A binder for this site on the KGK domain protein had to cover exposed aliphatic and aromatic side chains while accommodating the acidic residues and loop backbone among them, polar groups that are costly to strip of water without a new partner.

Target sequence: MKSNLNDGFQSLNCDEDVLLFQYDITYTVGLFAELILENIRANVCDNARVIGIVRSGILVDKKVTFELSESQWESSTQELECQLLGVGYSGWKKGRLRIKTDVDFRYQNPDFTAPVISARQLELSGVIIKIDLEFSPDEPDEYQSPLDKLRQLESDL

Starting 63-residue minibinder: SNLMTEEEFIAALFEFFELLLQLKRMVDSEDFDENSEEFQKVLARGEEVHKAIQKYFEEKAQQ

Computed backbone of the complex, before any changes:
Amino acid sequence: MKSNLNDGFQSLNCDEDVLLFQYDITYTVGLFAELILENIRANVCDNARVIGIVRSGILVDKKVTFELSESQWESSTQELECQLLGVGYSGWKKGRLRIKTDVDFRYQNPDFTAPVISARQLELSGVIIKIDLEFSPDEPDEYQSPLDKLRQLESDL
Amino acid sequence: SNLMTEEEFIAALFEFFELLLQLKRMVDSEDFDENSEEFQKVLARGEEVHKAIQKYFEEKAQQ
Repeated sequence: MKSNLNDGFQSLNCDEDVLLFQYDITYTVGLFAELILENIRANVCDNARVIGIVRSGILVDKKVTFELSESQWESSTQELECQLLGVGYSGWKKGRLRIKTDVDFRYQNPDFTAPVISARQLELSGVIIKIDLEFSPDEPDEYQSPLDKLRQLESDL
Repeated sequence: SNLMTEEEFIAALFEFFELLLQLKRMVDSEDFDENSEEFQKVLARGEEVHKAIQKYFEEKAQQ
């Protein structure tokens, strides 16, 4: 990776980390991803009403609503307020969760397969839908070493 | 009567997701009219495509 700049969102790759939403509802990151993929599978493969999908989005216990982006089939620009607790954290971090969806239409499987959900992806008979859960904390890390501050001053020159 | 080819199925999925985005933009507009001919045509196309996708999965599951 050549760029050190992004929009402050980082991928959640540890399934055991915990997301807390309003009303004290919690999920591990792994379970949350699985529920998102199951809701996508249900909306695509089952008898869901199109107007319901449009108005409610793709729901995970009424806590996650997203729409598909026009470009590259990314998930919605919607950001969900939540808190994150990871291994090694001293406490919950407040922030925002974003769900990116990437659909690969170039995968070809000549035989039908039933829908399959695995870590971060749903396979629909030759189409692969991948999700990436990203988190951006509301506050930057509370501690920044003096060395890090010097590096920032150097870059500002 | 005809079951979609895999290529047609992939195209149907693409169109379905595009229709969902289009419908979302219409529903979210300040002048949204659920009875407008424009909205009803897009919704009907979305339902048609969705049913074709469901039928593809149902019929393929028997193979």

All structures and binding effects described here were computed predictions, not laboratory measurements. The starting binder met the target with two helices and served as the initial lead. Each round applied one or two swaps to the current lead, and they were carried forward only if predicted binding improved.

Round 1 combined F17I and F39I, and affinity in silico fell far below that of the current lead. Phe17, on binder helix 1, had rested against target Val44 and Trp73, whereas Phe39 on helix 2 only grazed target Ile51. The variant could not be placed reliably. Losing the Phe17 ring was a plausible cause, although the swaps were not separated.

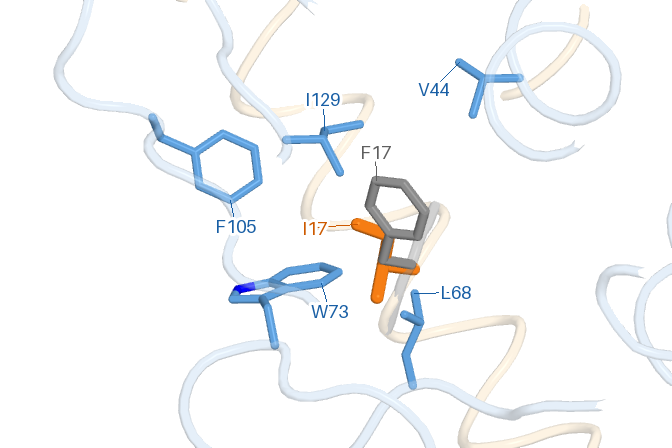
F17I overlaid on the earlier pose near target Val44, Trp73 and Phe105, with the old side chain gray, the new one orange and target residues blue. The close-ups each come from a single predicted structure, whose polar contacts are dashed; the description keeps to bonds found in a majority of the models.

In round 2, F16V with R25A was predicted to make a much poorer binder. On helix 1, Phe16 had covered target Val50, while Arg25 had no consistent partner. No dependable complex emerged, perhaps because valine was too short to replace the ring, though an effect of R25A could not be excluded.

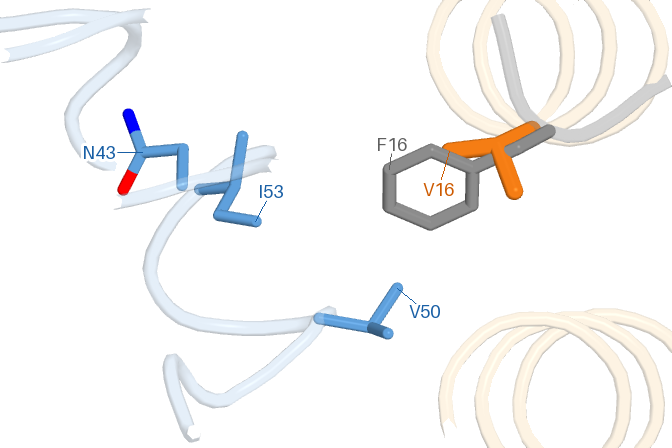
F16V overlaid on the earlier pose, with target Asn43, Val50 and Ile53.

With L23S in round 3, the modelled grip loosened sharply. Leu23 on helix 1 had made a hydrophobic contact with target Val54, and the serine variant had no well-defined binding position. A small hydroxyl side chain probably left that nonpolar surface poorly covered.

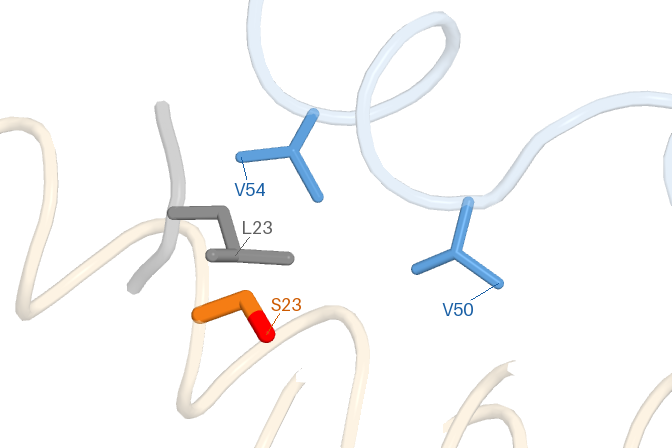
L23S beside target Val50 and Val54.

Round 4 tested E6W with E47R, which greatly worsened predicted binding. Binder Glu6 had skimmed the target around Pro110 and Ser125, and Glu47 on helix 2 had leaned on target Val50. The pair added bulk and replaced two negative charges with one positive charge, but without a trustworthy pose neither swap could be singled out.

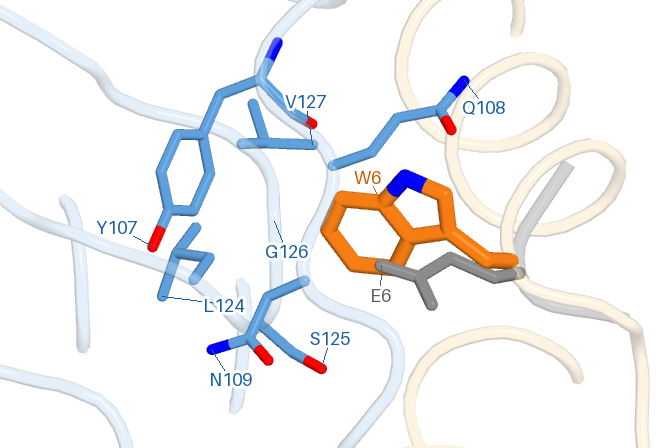
E6W overlaid on the earlier pose, with target Tyr107, Gln108, Asn109 and Ser125.

In round 5, the computed affinity of the L23K variant declined steeply. The contact between binder Leu23 and target Val54 gave way to an uncertain arrangement. Since long, charged lysine fared poorly, as small serine had, the position appeared to need hydrophobic character rather than length alone.

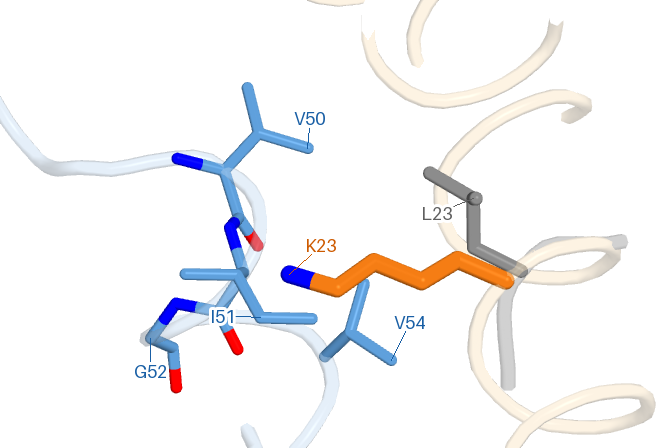
L23K overlaid on the earlier pose, with target Val50, Ile51 and Val54.

H50S, in round 6, was predicted to leave a far weaker binder, and its placement was unresolved. His50 on helix 2 had hydrogen-bonded to the backbone of target Asn43, Val44 and Ala48 while nestling against Ala48 and Val50. Serine can also form hydrogen bonds, but presumably lacked the reach and flat surface of the imidazole ring.

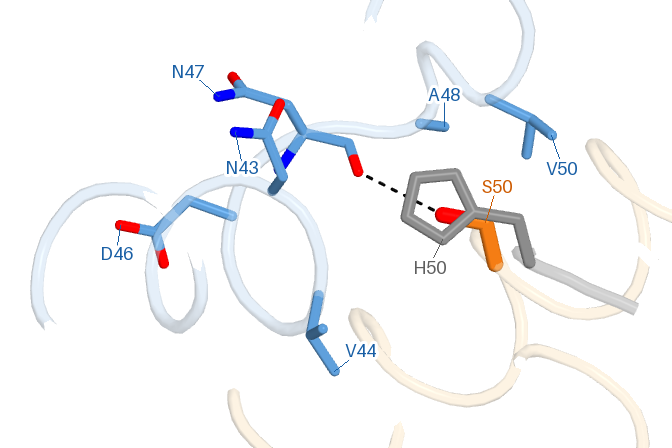
H50S among target Asn43, Val44, Ala48 and Val50.

Round 7 introduced E47M, and the predicted grip slackened greatly. Binder Glu47 had lain against target Val50, seemingly a suitable neighbour for methionine, yet the variant found no convincing pose. The old contact did not explain this result.

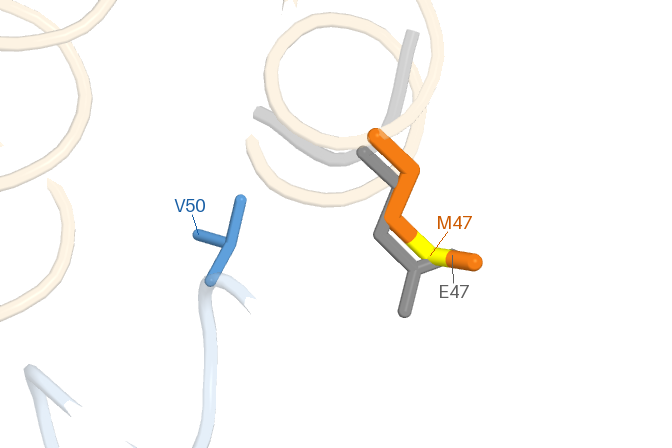
E47M next to target Val50.

Round 8 paired F17K with F57Y, which improved modelled binding and became the current lead. Where binder Phe17 had touched target Val44 and Trp73, Lys17 ran along Trp73 and Phe105 and formed a salt bridge with Glu74. Lysine seemed suited to this mixed surface, offering methylene groups to the rings and a positive tip to the acid. On helix 2, Tyr57 kept the contacts with target Cys45, Phe112 and Pro115 but lost Leu124. Elsewhere, binder Glu47 gained a hydrogen bond to the backbone of target Val50, and binder Ile10 parted from target Val127. This round alone could not apportion the gain.

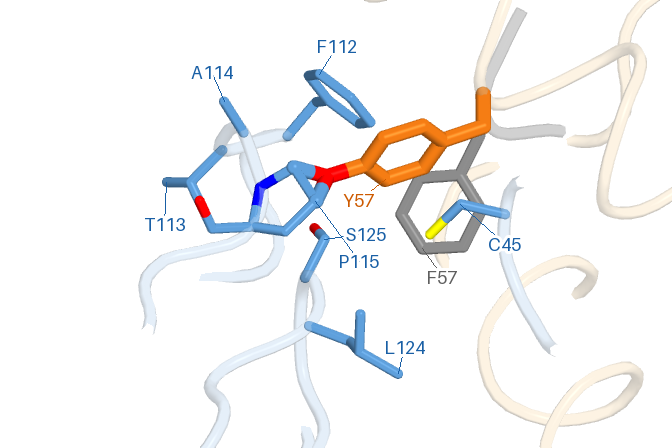
F57Y among target Cys45, Phe112, Pro115 and Leu124.

In round 9, K17I with H50Y lowered affinity in silico far below that of the current lead. The swaps removed both the charge that paired with target Glu74 and the imidazole that bonded to the backbone of target Asn43 and Ala48. Either loss might have accounted for the absence of a reliable complex.

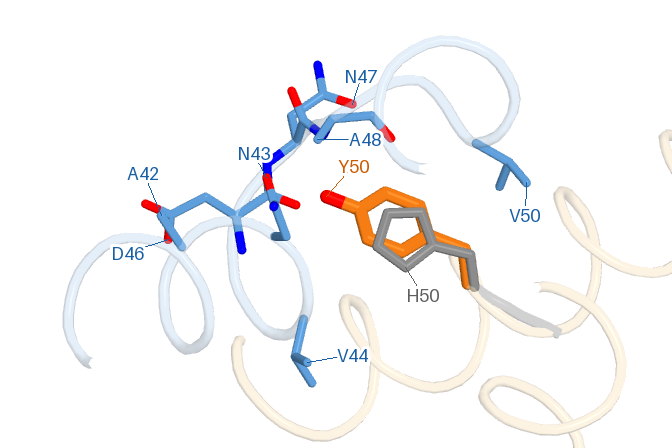
H50Y overlaid on the earlier pose, with target Asn43, Val44, Ala48 and Val50.

L20W, in round 10, was predicted to give a much poorer binder. Leu20 on helix 1 had fitted against target Ile53, and the variant could not be positioned with confidence. The indole was possibly too large for the space available.

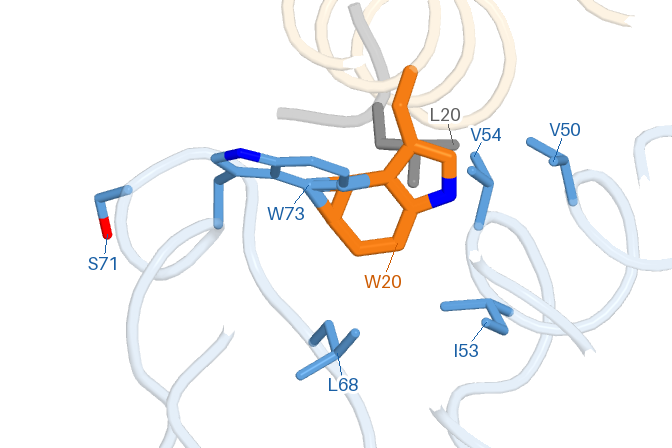
L20W near target Ile53, Val54, Leu68 and Trp73.

With L13A in round 11, the computed grip loosened. Leu13 on helix 1 had bridged target Trp73 and Val127, whereas Ala13 met target Phe105 in a shifted pose. Binder Glu6 and Phe9 picked up target Tyr107, and binder Phe16 replaced Phe14 against Phe105, but binder His50 lost its backbone hydrogen bonds to target Asn43 and Ala48. The leucine thus appeared to help hold the whole interface in register.

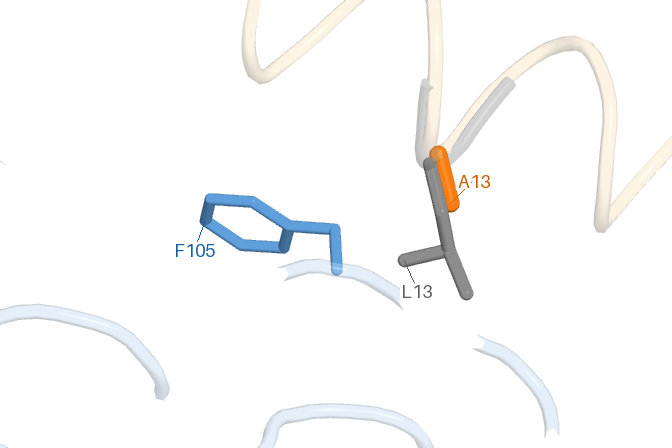
L13A beside target Phe105, with the old binder overlaid on the new pose.

Round 12 tested L21I with A61K, which worsened predicted binding. Binder Ile21 contacted target Glu70 as leucine had, and binder Lys61 lay against target Phe112, which alanine had only brushed. However, binder Lys17 and Tyr56 lost contact with target Trp73 and Phe112, respectively, which may have outweighed the added packing.

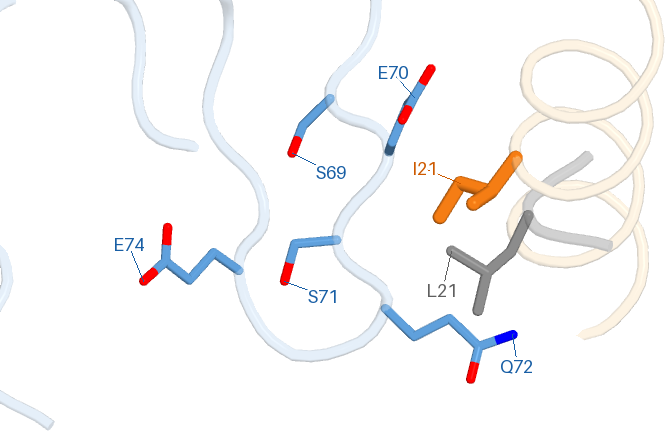
L21I near target Ser69, Glu70 and Ser71.

In round 13, the variant carrying F14Q and R25L showed a large decline in computed affinity. Binder Phe14 had sat against target Phe105, while binder Arg25 had only just reached target Glu70. No credible pose remained. Loss of the aromatic pairing was a likely contributor, though removing a positive charge near an acid could also have mattered.

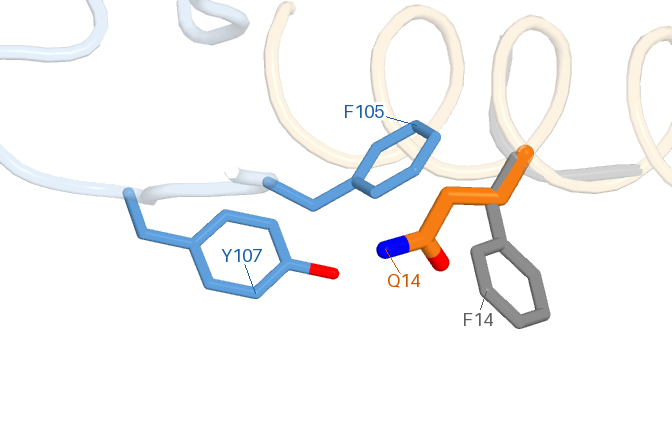
F14Q overlaid on the earlier pose, with target Phe105 and Tyr107.

D28E with I53K, in round 14, was predicted to leave the binder far weaker, with no settled placement. Binder Asp28 had lacked a steady target contact, and Ile53 on helix 2 had lightly touched target Val44. A charge beside that nonpolar residue seemed more disruptive than a longer acid, but neither swap was tested alone.

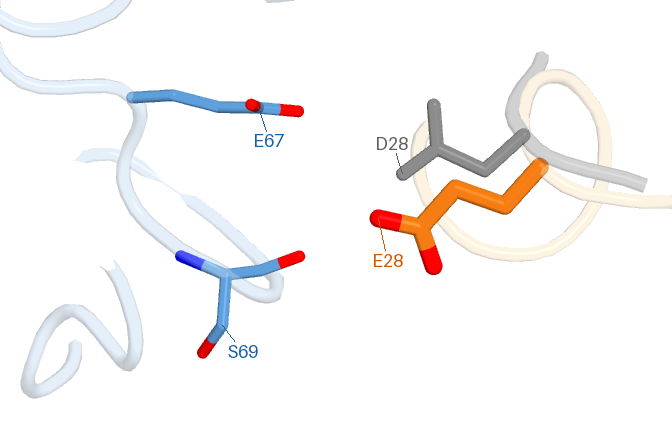
D28E overlaid on the earlier pose, with target Glu67 and Ser69.

Round 15 combined G46A and I53T, and the modelled grip loosened drastically. Binder Gly46 and Ile53 had made only glancing contact with target Val50 and Val44, respectively, and the variant's pose was uncertain. Such light contacts did not account for so large a loss.

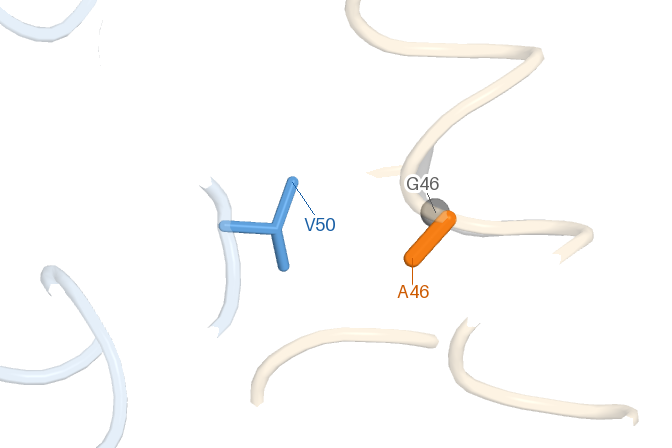
G46A next to target Val50.

Round 16 examined L20Y, which greatly worsened predicted binding. Binder Leu20 had abutted target Ile53, but tyrosine, like tryptophan, yielded no reliable complex. Together these results suggested a space shaped for a compact aliphatic side chain.

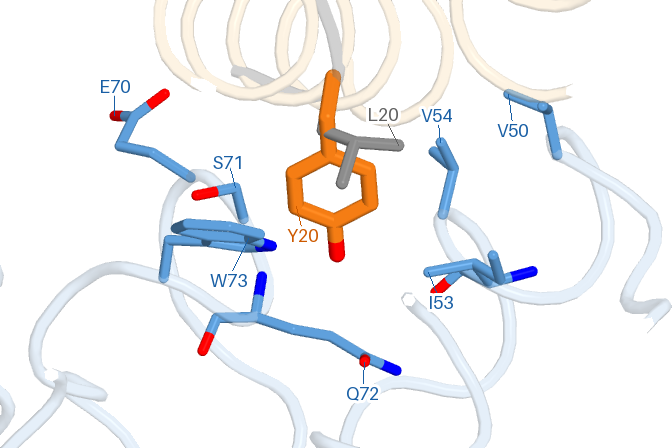
L20Y overlaid on the earlier pose, with target Ile53, Val54, Ser71 and Trp73.

In round 17, Q54V improved affinity in silico and was carried into the current lead. Gln54 on helix 2 had touched target Asp46 and hydrogen-bonded to its backbone, whereas Val54 retained only the packing. Binder Ile10, Phe16 and Lys24 gained contacts with target Val127, Trp73 and Leu68, respectively. The shorter side chain may have let helix 1 settle more closely, repaying the lost hydrogen bond.

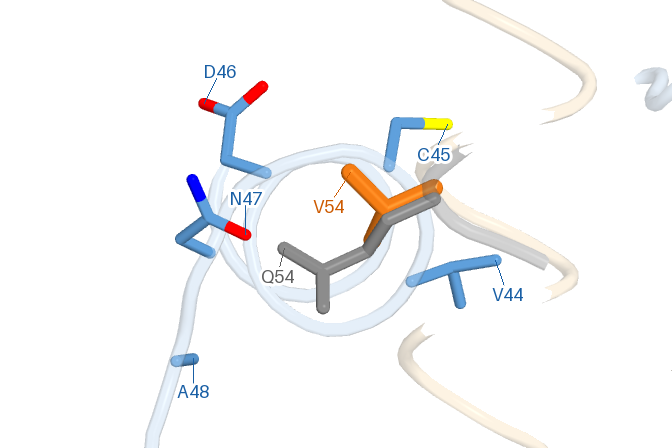
Q54V near target Cys45, Asp46 and Asn47.

K17F, in round 18, was predicted to make a poorer binder than the current lead. The restored Phe17 kept lysine's contacts with target Trp73, Val103 and Phe105 and added Val44, Leu124, Val127 and Ile129, but gave up the Glu74 salt bridge. Binder Phe9 and Phe14 gained target Phe112 and Tyr107, while binder Ile10 traded target Val127 for Ser125 and binder Phe16 lost target Trp73. This reversal isolated a benefit of lysine in this background, suggesting that its charge pairing was worth more than broader nonpolar contact.

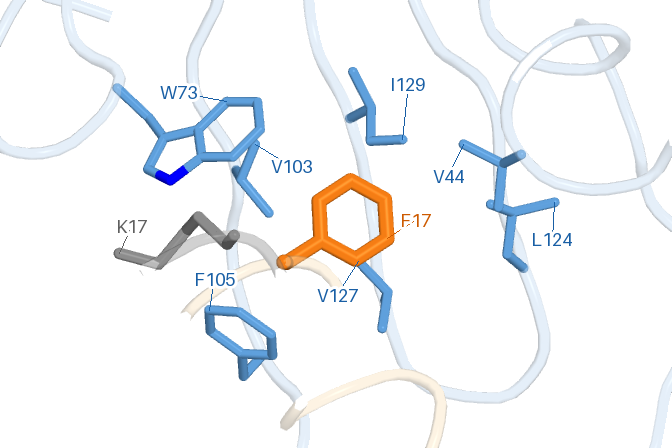
K17F among target Val44, Trp73, Val103, Phe105 and Val127.

The best design overall came from round 17 and carried F17K, Q54V and F57Y. It was predicted to bind far better than the start, with a confidently modelled interface.

Final sequence: SNLMTEEEFIAALFEFKELLLQLKRMVDSEDFDENSEEFQKVLARGEEVHKAIVKYYEEKAQQ

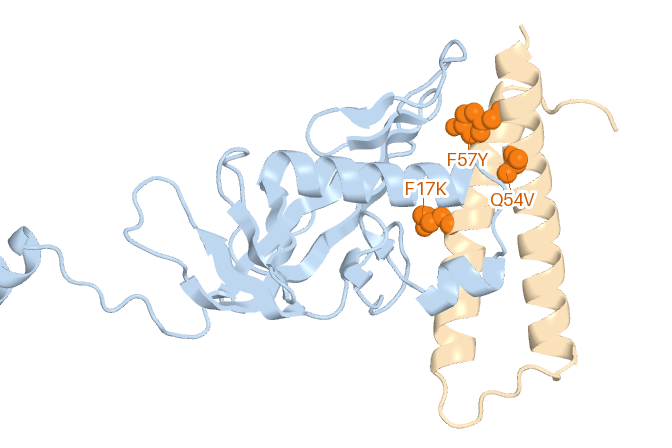
The final complex, with the target pale blue, the binder pale orange and side chains that differ from the start as orange spheres.

The predictions favored a largely hydrophobic face on binder helix 1, with leucines at positions 13, 20 and 23 against target Val127, Ile53 and Val54, respectively. Phe14 and Phe16 covered target Phe105 and Val50, although their importance was inferred only from paired swaps. Position 17 did best with lysine, which crossed the target's aromatic patch to reach Glu74.

On helix 2, the predictions favored His50 and Glu47, both hydrogen-bonded to target backbone in the final model, and a compact valine at position 54 beside target Asp46. Tyr57 supplied an aromatic ring against target Phe112 and Pro115, but its advantage over phenylalanine was never isolated. The clearest changes to avoid were shrinking Leu13 or His50, placing large aromatics at position 20, putting polar or charged residues at position 23, and exchanging Glu47 or Lys17 for nonpolar side chains.